# Designing a minibinder for a bacterial DUF3179 domain-containing protein

Target sequence: MTTKKRYEILTSLPTYGPMYVPVTDNGEPFYSEGFPVRFYKTDQTEWVVNFQPGWTELKQIIEFEKTQNLLIIACGTCYLMNPNETKPIEVFGVGYSDIFKASKDRLVFQDQTDLTIIEPDGTHWNTERISWDGLAEINVENNLVSGLAYNPMPDSDEWVEFKYDLDTKTLTGGSYYSFENKKPWWKIW

Starting binder: VNRRARRRYRRLKAASPLARRLLREGLEEFGLADYTEDEIPSNIELLRPFFDMMDEVEKELKRRR

Computed backbone of the complex, before any changes:
């Protein structure tokens, strides 16, 4: 049985044909070459999207059978798309660097300081902050995520173990201790 | 000196004039006013806020692309 193709990742923006649609985190125009994707709509038409990239090299598209939505990972930024609509359902993240499979059809997205968990229905949630700067050696066995978290030292790099249980949502180890106040000073200026 | 912090700081400072301005303002907002933009805190209690400052600058730079 022939399976209808839903999308095609492009190597470059088309130079001919209909204008592509830029899609960005903040809804502003974006005309540099990003992560271009052709979507094939259910009415047998097609269109090309240029997704604004995030901060990493991670490029992937994930289909959710239950909702028929697509999750576009454009260089570390996630766009949850209905391919028949130009506006993303949701935009999140900028720095996802890797993806791991866990039990119950969950996905673990590695970020710089924490993890994002994608449920099989396409919803997501975040762990608390695990690290001051980076996670390494991530391993996922069923519901247990393990790895290393960066602990800054005056003259060296220290990496400490962490474990995160996806079922109980419990962190053991890690390097981060929450007590800091963050002030988004640019908000006023 | 923490080499990871220095490497990241220098990369951010070189990214744009906006990055330099945000880093300068961030030093004040994160309680690091005694440091110049070329110094990396050696005190561990200041080094951690220094990493937080760099995170916030990086997020803002990406948001404004």
């Amino acid at each position: 049985m022939t399976t209808k193709k839903r999308y095609e990742i492009l190597t470059s923006l088309p130079t001919y044909g209909p204008m592509y649609v830029p899609v960005t985190d903040n809804g502003e125009p974006f005309y540099s070459e990003g992560f271009p994707v052709r979507f094939y709509k259910t009415d047998q038409t097609e269109w090309v999207v240029n997704f604004q990239p995030g901060w990493t090299e991670l490029k992937q598209i994930i289909e959710f059978e239950k909702t028929q939505n697509l999750l576009i990972i454009a260089c570390g930024t996630c766009y949850l798309m209905n391919p028949n609509e130009t506006k993303p359902i949701e935009v999140f993240g900028v720095g996802y660097s890797d993806i791991f499979k866990a039990s119950k059809d969950r996905l673990v997205f590695q970020d710089q300081t924490d993890l994002t968990i994608i449920e099989p229905d396409g919803t997501h949630w975040n762990t608390e902050r695990i690290s001051w700067d980076g996670l390494a050696e991530i391993n996922v066995e069923n519901n247990l995520v393990s790895g290393l978290a960066y602990n800054p030292m005056p003259d060296s790099d220290e990496w400490v173990e962490f474990k995160y249980d996806l079922d109980t949502k419990t962190l053991t180890g890690g390097s981060y201790y929450s007590f800091e106040n963050k002030k988004p000073w640019w908000k006023i200026w | 000196v923490n080499r990871r912090a220095r490497r990241r700081y220098r990369r951010l400072k070189a990214a744009s004039p906006l990055a330099r301005r945000l880093l300068r303002e961030g030093l004040e907002e994160f309680g690091l006013a005694d440091y110049t933009e070329d110094e990396i805190p050696s005190n561990i209690e200041l080094l951690r806020p220094f990493f937080d400052m760099m995170d916030e600058v990086e997020k803002e730079l990406k948001r404004r692309r």

The structures and outcomes described here are a model's predictions, plausible but never checked by experiment.

## Helix 4 and the target loop around P152

What happens if we swap I to K at position 44, early in the binder's helix 4? The candidate ranks about level with the start and is set aside. I44 rests against target M153, and lysine's long carbon chain keeps that contact while also reaching target P154. The extra reach brings no clear benefit.

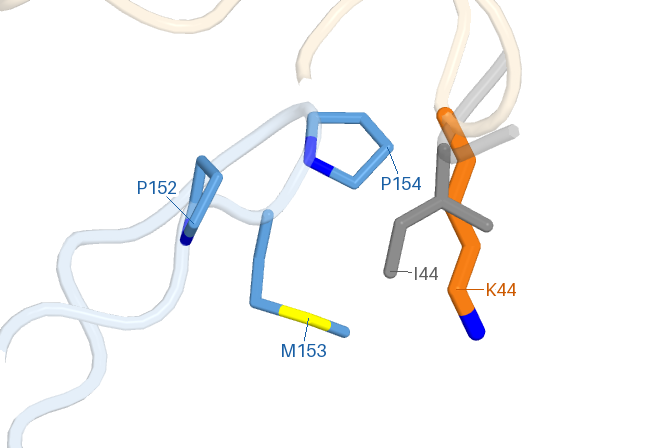
The swap I to K at position 44, with the old side chain gray, the new one orange and target P152, M153 and P154 blue. In every panel, a dashed line is a polar contact in that particular model; a bond that most other predictions lack is treated as absent in the text.

Suppose that swap comes with P to T at position 41, R to F at position 48 and E to D at position 56? Computed binding goes up, and all four swaps enter the best design so far.

Binder R48 lay against target W132 and hydrogen-bonded to N151. F48 gives up the bond but nestles among target W132, P152, Y177 and F179, a group of rings well suited to an aromatic side chain. Binder T41, in helix 3, only grazes target P154, while D56 keeps target W186 and loses W185. Phenylalanine is a tempting explanation, but this candidate cannot separate the four swaps.

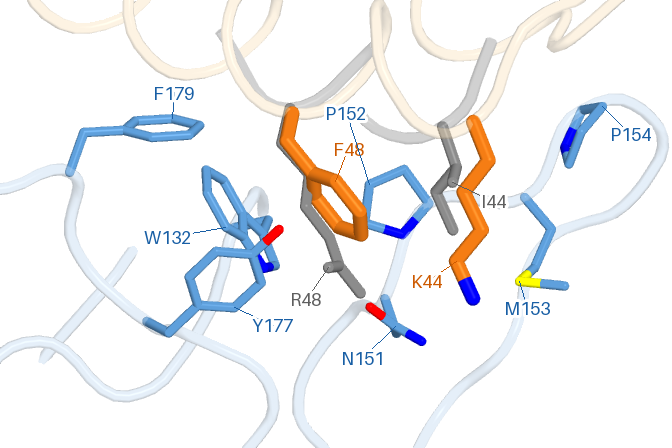
R to F at position 48 and I to K at position 44, beside target W132, N151 to P154, Y177 and F179.

How does the design fare with N to P at position 2, R to E at position 21, F to Y at position 48 and D to E at position 56? It ranks worse, so these swaps are dropped. Binder N2 hydrogen-bonded to target Y150 and the backbones of M153 and P154. Proline, which cannot donate a hydrogen bond, keeps none of this, and binder V1 loses its bond to target D155.

Binder Y48 trades target F179 for a bond to N151, E56 shifts to target W185, and E21 loses a faint contact with target W189. The loosened N-terminus is a plausible, though unisolated, cause.

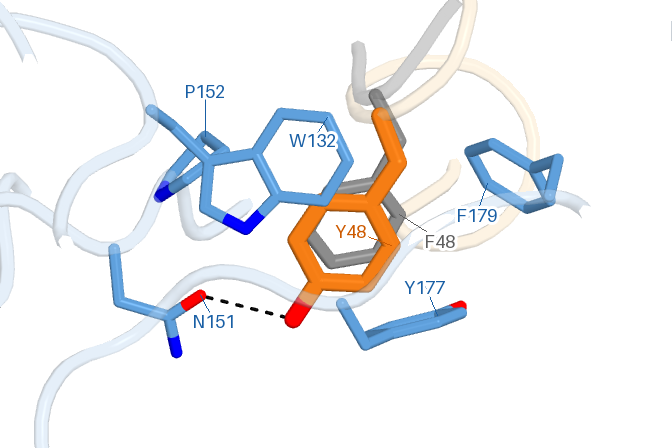
F to Y at position 48, among target W132, N151, P152, Y177 and F179.

What about D to E at position 56 alone? Computed binding hardly moves, and D56 stays. The longer acid loses target W186 and finds no lasting partner, suggesting that this helix 4 contact contributes little.

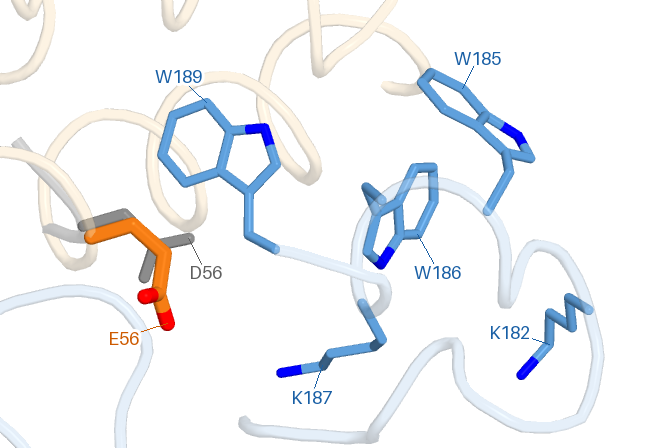
D to E at position 56, near target K182, W185 and W186.

And the single swap F to R at position 48? The candidate scores about the same as the best design so far, which keeps F48. Arginine loses target P152 and F179, but still lies against W132 and Y177 and hydrogen-bonds to N151 and Y177. Polar bonds may make up for lost nonpolar contact, so the earlier gain cannot simply be credited to phenylalanine.

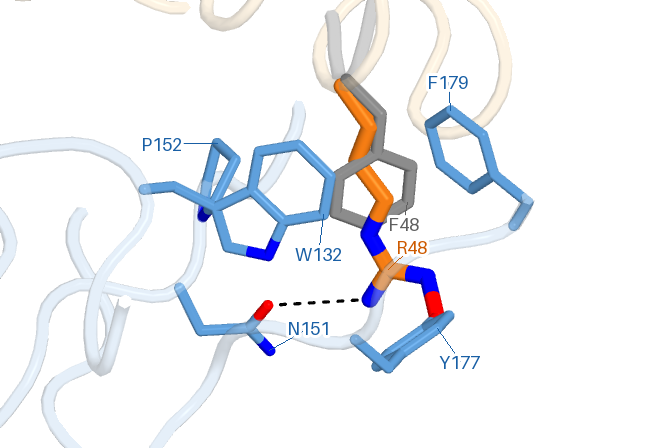
F to R at position 48, with target W132, N151, P152, Y177 and F179.

## The N-terminus and the surface around target D133

What follows from V to A at position 1, N to Q at position 2, F to H at position 30 and D to E at position 52? This candidate is expected to be a far weaker binder and is discarded. The model cannot place it reliably, so we know only which contacts were at stake.

Binder V1 and N2 bonded to the target loop around P154, F30 in helix 2 leaned on target K182 and W185, and D52 formed salt bridges with target R129 and K182. Even chemically mild swaps can upset bonding geometry, but no single one can be blamed here.

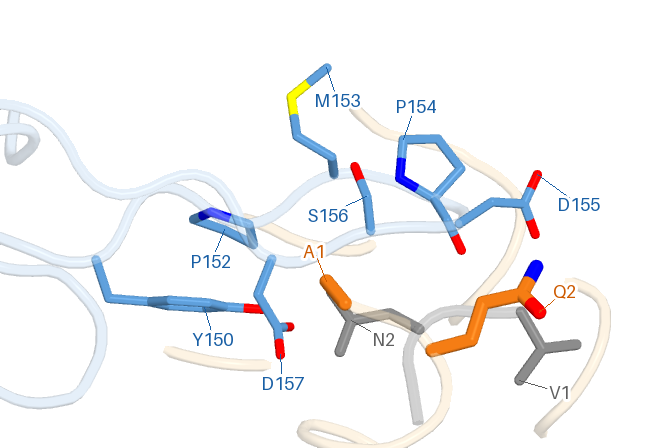
V to A at position 1 and N to Q at position 2, overlaid on the earlier pose beside target Y150 and P152 to D157.

Does R to Y at position 8, in helix 1, make a difference? The ranking is essentially unchanged, and R8 remains. Tyrosine replaces the salt bridge to target D133 with a hydrogen bond and close contact, while a few contacts shift elsewhere. A neutral donor apparently serves about as well as a charge here.

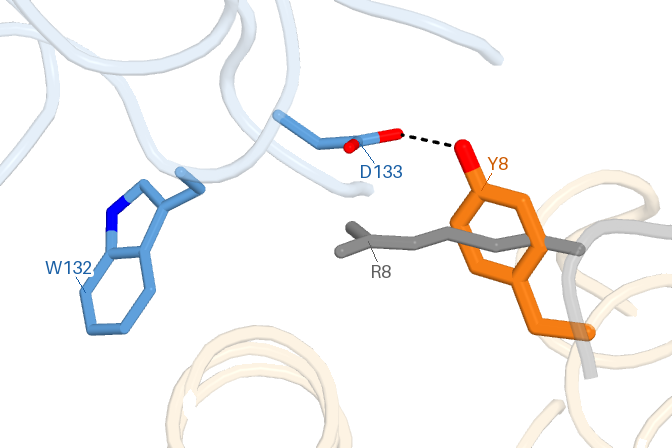
R to Y at position 8, next to target W132 and D133.

What if we combine E to Q at position 25, F to R at position 48, F to K at position 51 and R to E at position 65? Computed binding falls steeply, no dependable complex emerges, and nothing is kept.

Binder F51 had covered target D133, Y150 and P152, where lysine would offer no flat ring. Binder E25 touched target W185 and W189, and R65 bonded to target N26 and P53. Since R48 was tolerated alone, suspicion falls on the other swaps or on the combination.

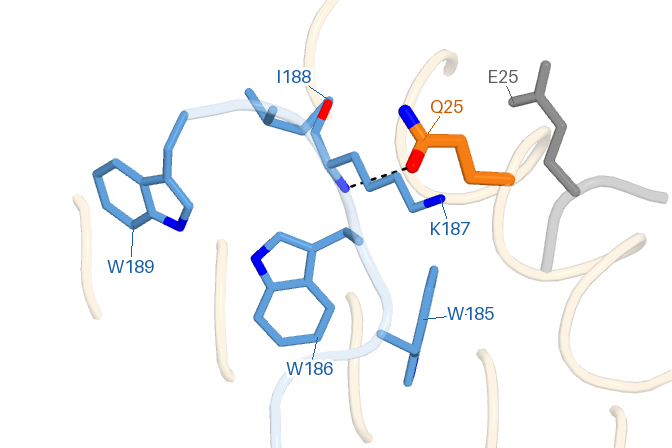
E to Q at position 25, with target W185 to W189.

## Helix 4 along target F179, R129 and W55

How does P to M at position 49, within helix 4, compare? It scores above the best design so far and takes its place. The contacts do not explain why: proline sat against target F179, whereas methionine merely brushes target W185. Proline disrupts a helix's backbone hydrogen bonding, so removing it may steady the helix that carries much of the interface.

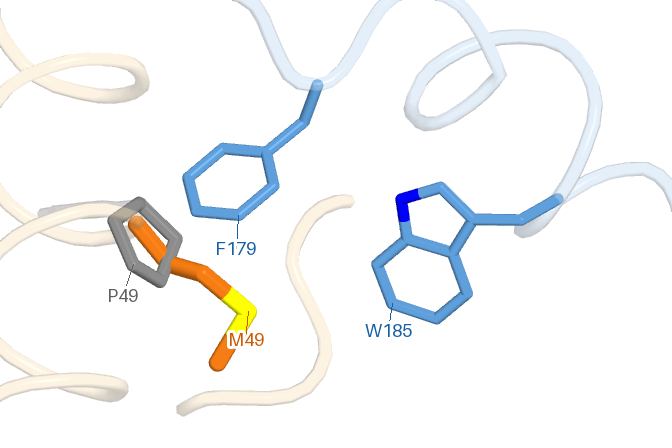
P to M at position 49, near target F179 and W185.

From there, what do L to V at position 47, F to E at position 48, M to L at position 49 and E to F at position 58 do? Together they leave computed binding about where it was, and none is adopted.

The smaller binder V47 loses target M153. Binder E48 loses target P152 but gains a hydrogen bond to Y177 and a salt bridge to K182. Binder L49 meets target F179, F58 stays on target W55, and K44 adds bonds to target N151 and P152. Gains and losses may cancel.

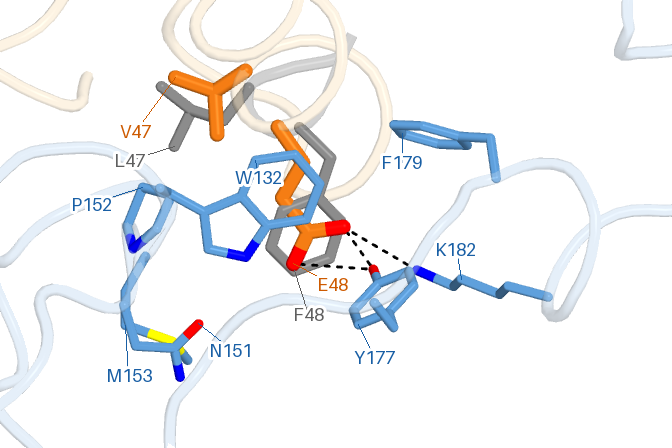
F to E at position 48 and L to V at position 47, with target W132, P152, M153, Y177, F179 and K182.

Where do T to V at position 41, F to R at position 48 and D to R at position 55 leave us? The ranking is roughly a tie, so the best design so far stands. Binder V41 still only skims target P154, and R48 bonds to target N151 and Y177 again. Binder R55 replaces a salt bridge to target R129 with a nearby like charge, a cost perhaps offset by its new hydrogen bond to target T113.

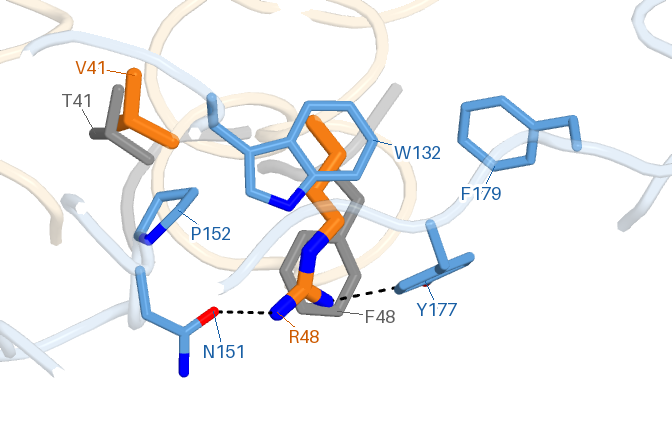
F to R at position 48 and T to V at position 41, with target W132, N151, P152, Y177 and F179.

What comes of A to K at position 15, R to E at position 21 and D to T at position 55? The candidate ranks better, and all three swaps carry forward. Binder T55 holds target R129 through a hydrogen bond instead of a salt bridge. K15, in the binder's helix 1, lightly touches target W55, while E21, in helix 2, has no stable target partner.

Elsewhere, binder R8, M49 and L61 settle against target D133, F179 and W55, respectively. The gain may reflect a closer overall fit, though no swap is isolated.

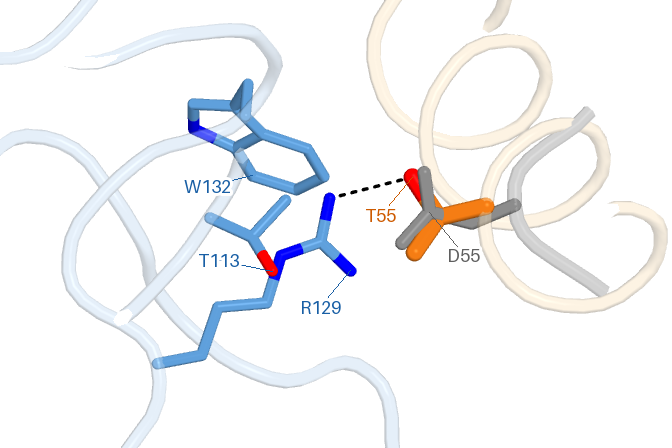
D to T at position 55, beside target T113, R129 and W132.

## Charged residues in helix 4 and near the binder's ends

What is the effect of Y to I at position 35, T to W at position 41, D to Y at position 52 and R to S at position 65? Computed binding goes down, and the swaps are left behind. Binder Y52 touches target W132 and Y176 but lacks aspartate's salt bridge to R129 and hydrogen bond to Y176.

At the binder's C-terminus, R65 reached target N26, Q52, P53, T77 and V94, whereas the short S65 makes only a backbone bond to Q52. Binder positions 35 and 41 have little or no target contact either way, so the lost polar bonds seem the likelier cause.

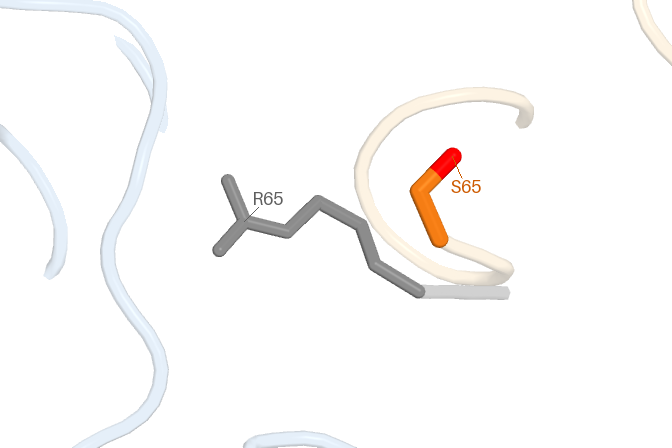
R to S at position 65, with the old binder overlaid on the new pose and no target residue near enough to draw.

How about R to Y at position 4, F to R at position 48, T to D at position 55 and K to R at position 62? This candidate scores far below the best design so far and is not kept. In helix 1, binder R4 formed a salt bridge with target D133, bonded to its backbone and lay against target Y150 and W159. Tyrosine still hydrogen-bonds to D133 and touches Y150, but loses the charge pairing and W159.

Binder R48 makes its familiar contacts, D55 regains the bridge to target R129, and R62 stays on target V94. Losing R4 is a reasonable suspect, although reversing the swap at position 55 may also contribute.

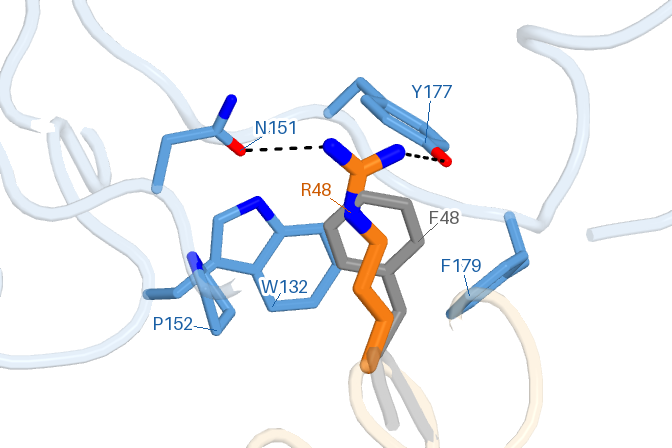
F to R at position 48, shown against target W132, N151, P152, Y177 and F179.

What happens with R to Q at position 8, L to F at position 47, D to V at position 52 and R to K at position 65? The candidate ranks far worse and is rejected, with no trustworthy placement on the target. Binder Q8 and V52 lack the charges that paired with target D133 and R129. Binder F47 brings more bulk where leucine met target P152 and M153, and K65 has fewer ways to hydrogen-bond than arginine. Any of these could matter.

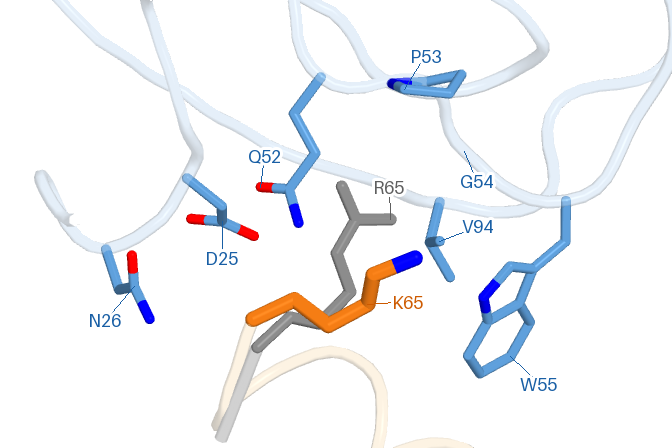
R to K at position 65, overlaid on the earlier pose near target N26, Q52, P53 and V94.

## The whole interface

The best design overall is: VNRRARRRYRRLKAKSPLARELLREGLEEFGLADYTEDEITSNKELLFMFFDMMTDVEKELKRRR

It carries K15, E21, T41, K44, F48, M49, T55 and D56, ranks far better than the start, and has a confidently predicted interface.

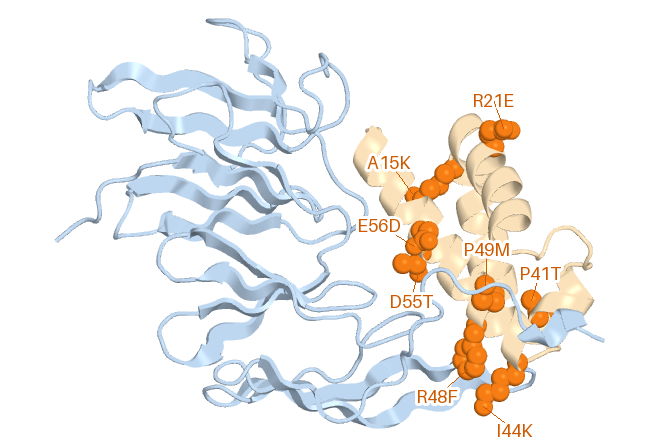
The final complex, with the target pale blue, the binder pale orange and side chains that differ from the start as orange spheres.

The predictions favor a helix 4 that presents nonpolar L47 and aromatic F51 to the target surface around Y150, P152 and M153. Position 48 needs no particular charge: phenylalanine and arginine both reach target W132 and Y177 and fare similarly. Methionine is preferred over proline at position 49.

Around that core, the predictions favor polar anchors: binder N2 bonding to the target's P154 loop, R4 and a hydrogen-bond donor at position 8 facing target D133, D52 and a polar residue such as T55 meeting target R129, and R65 reaching target Q52, P53 and T77. Binder positions 44 and 56 look more forgiving. Replacing N2, R4, F51, D52 or R65 is best avoided, since every candidate that did so ranked worse, although each also carried other swaps.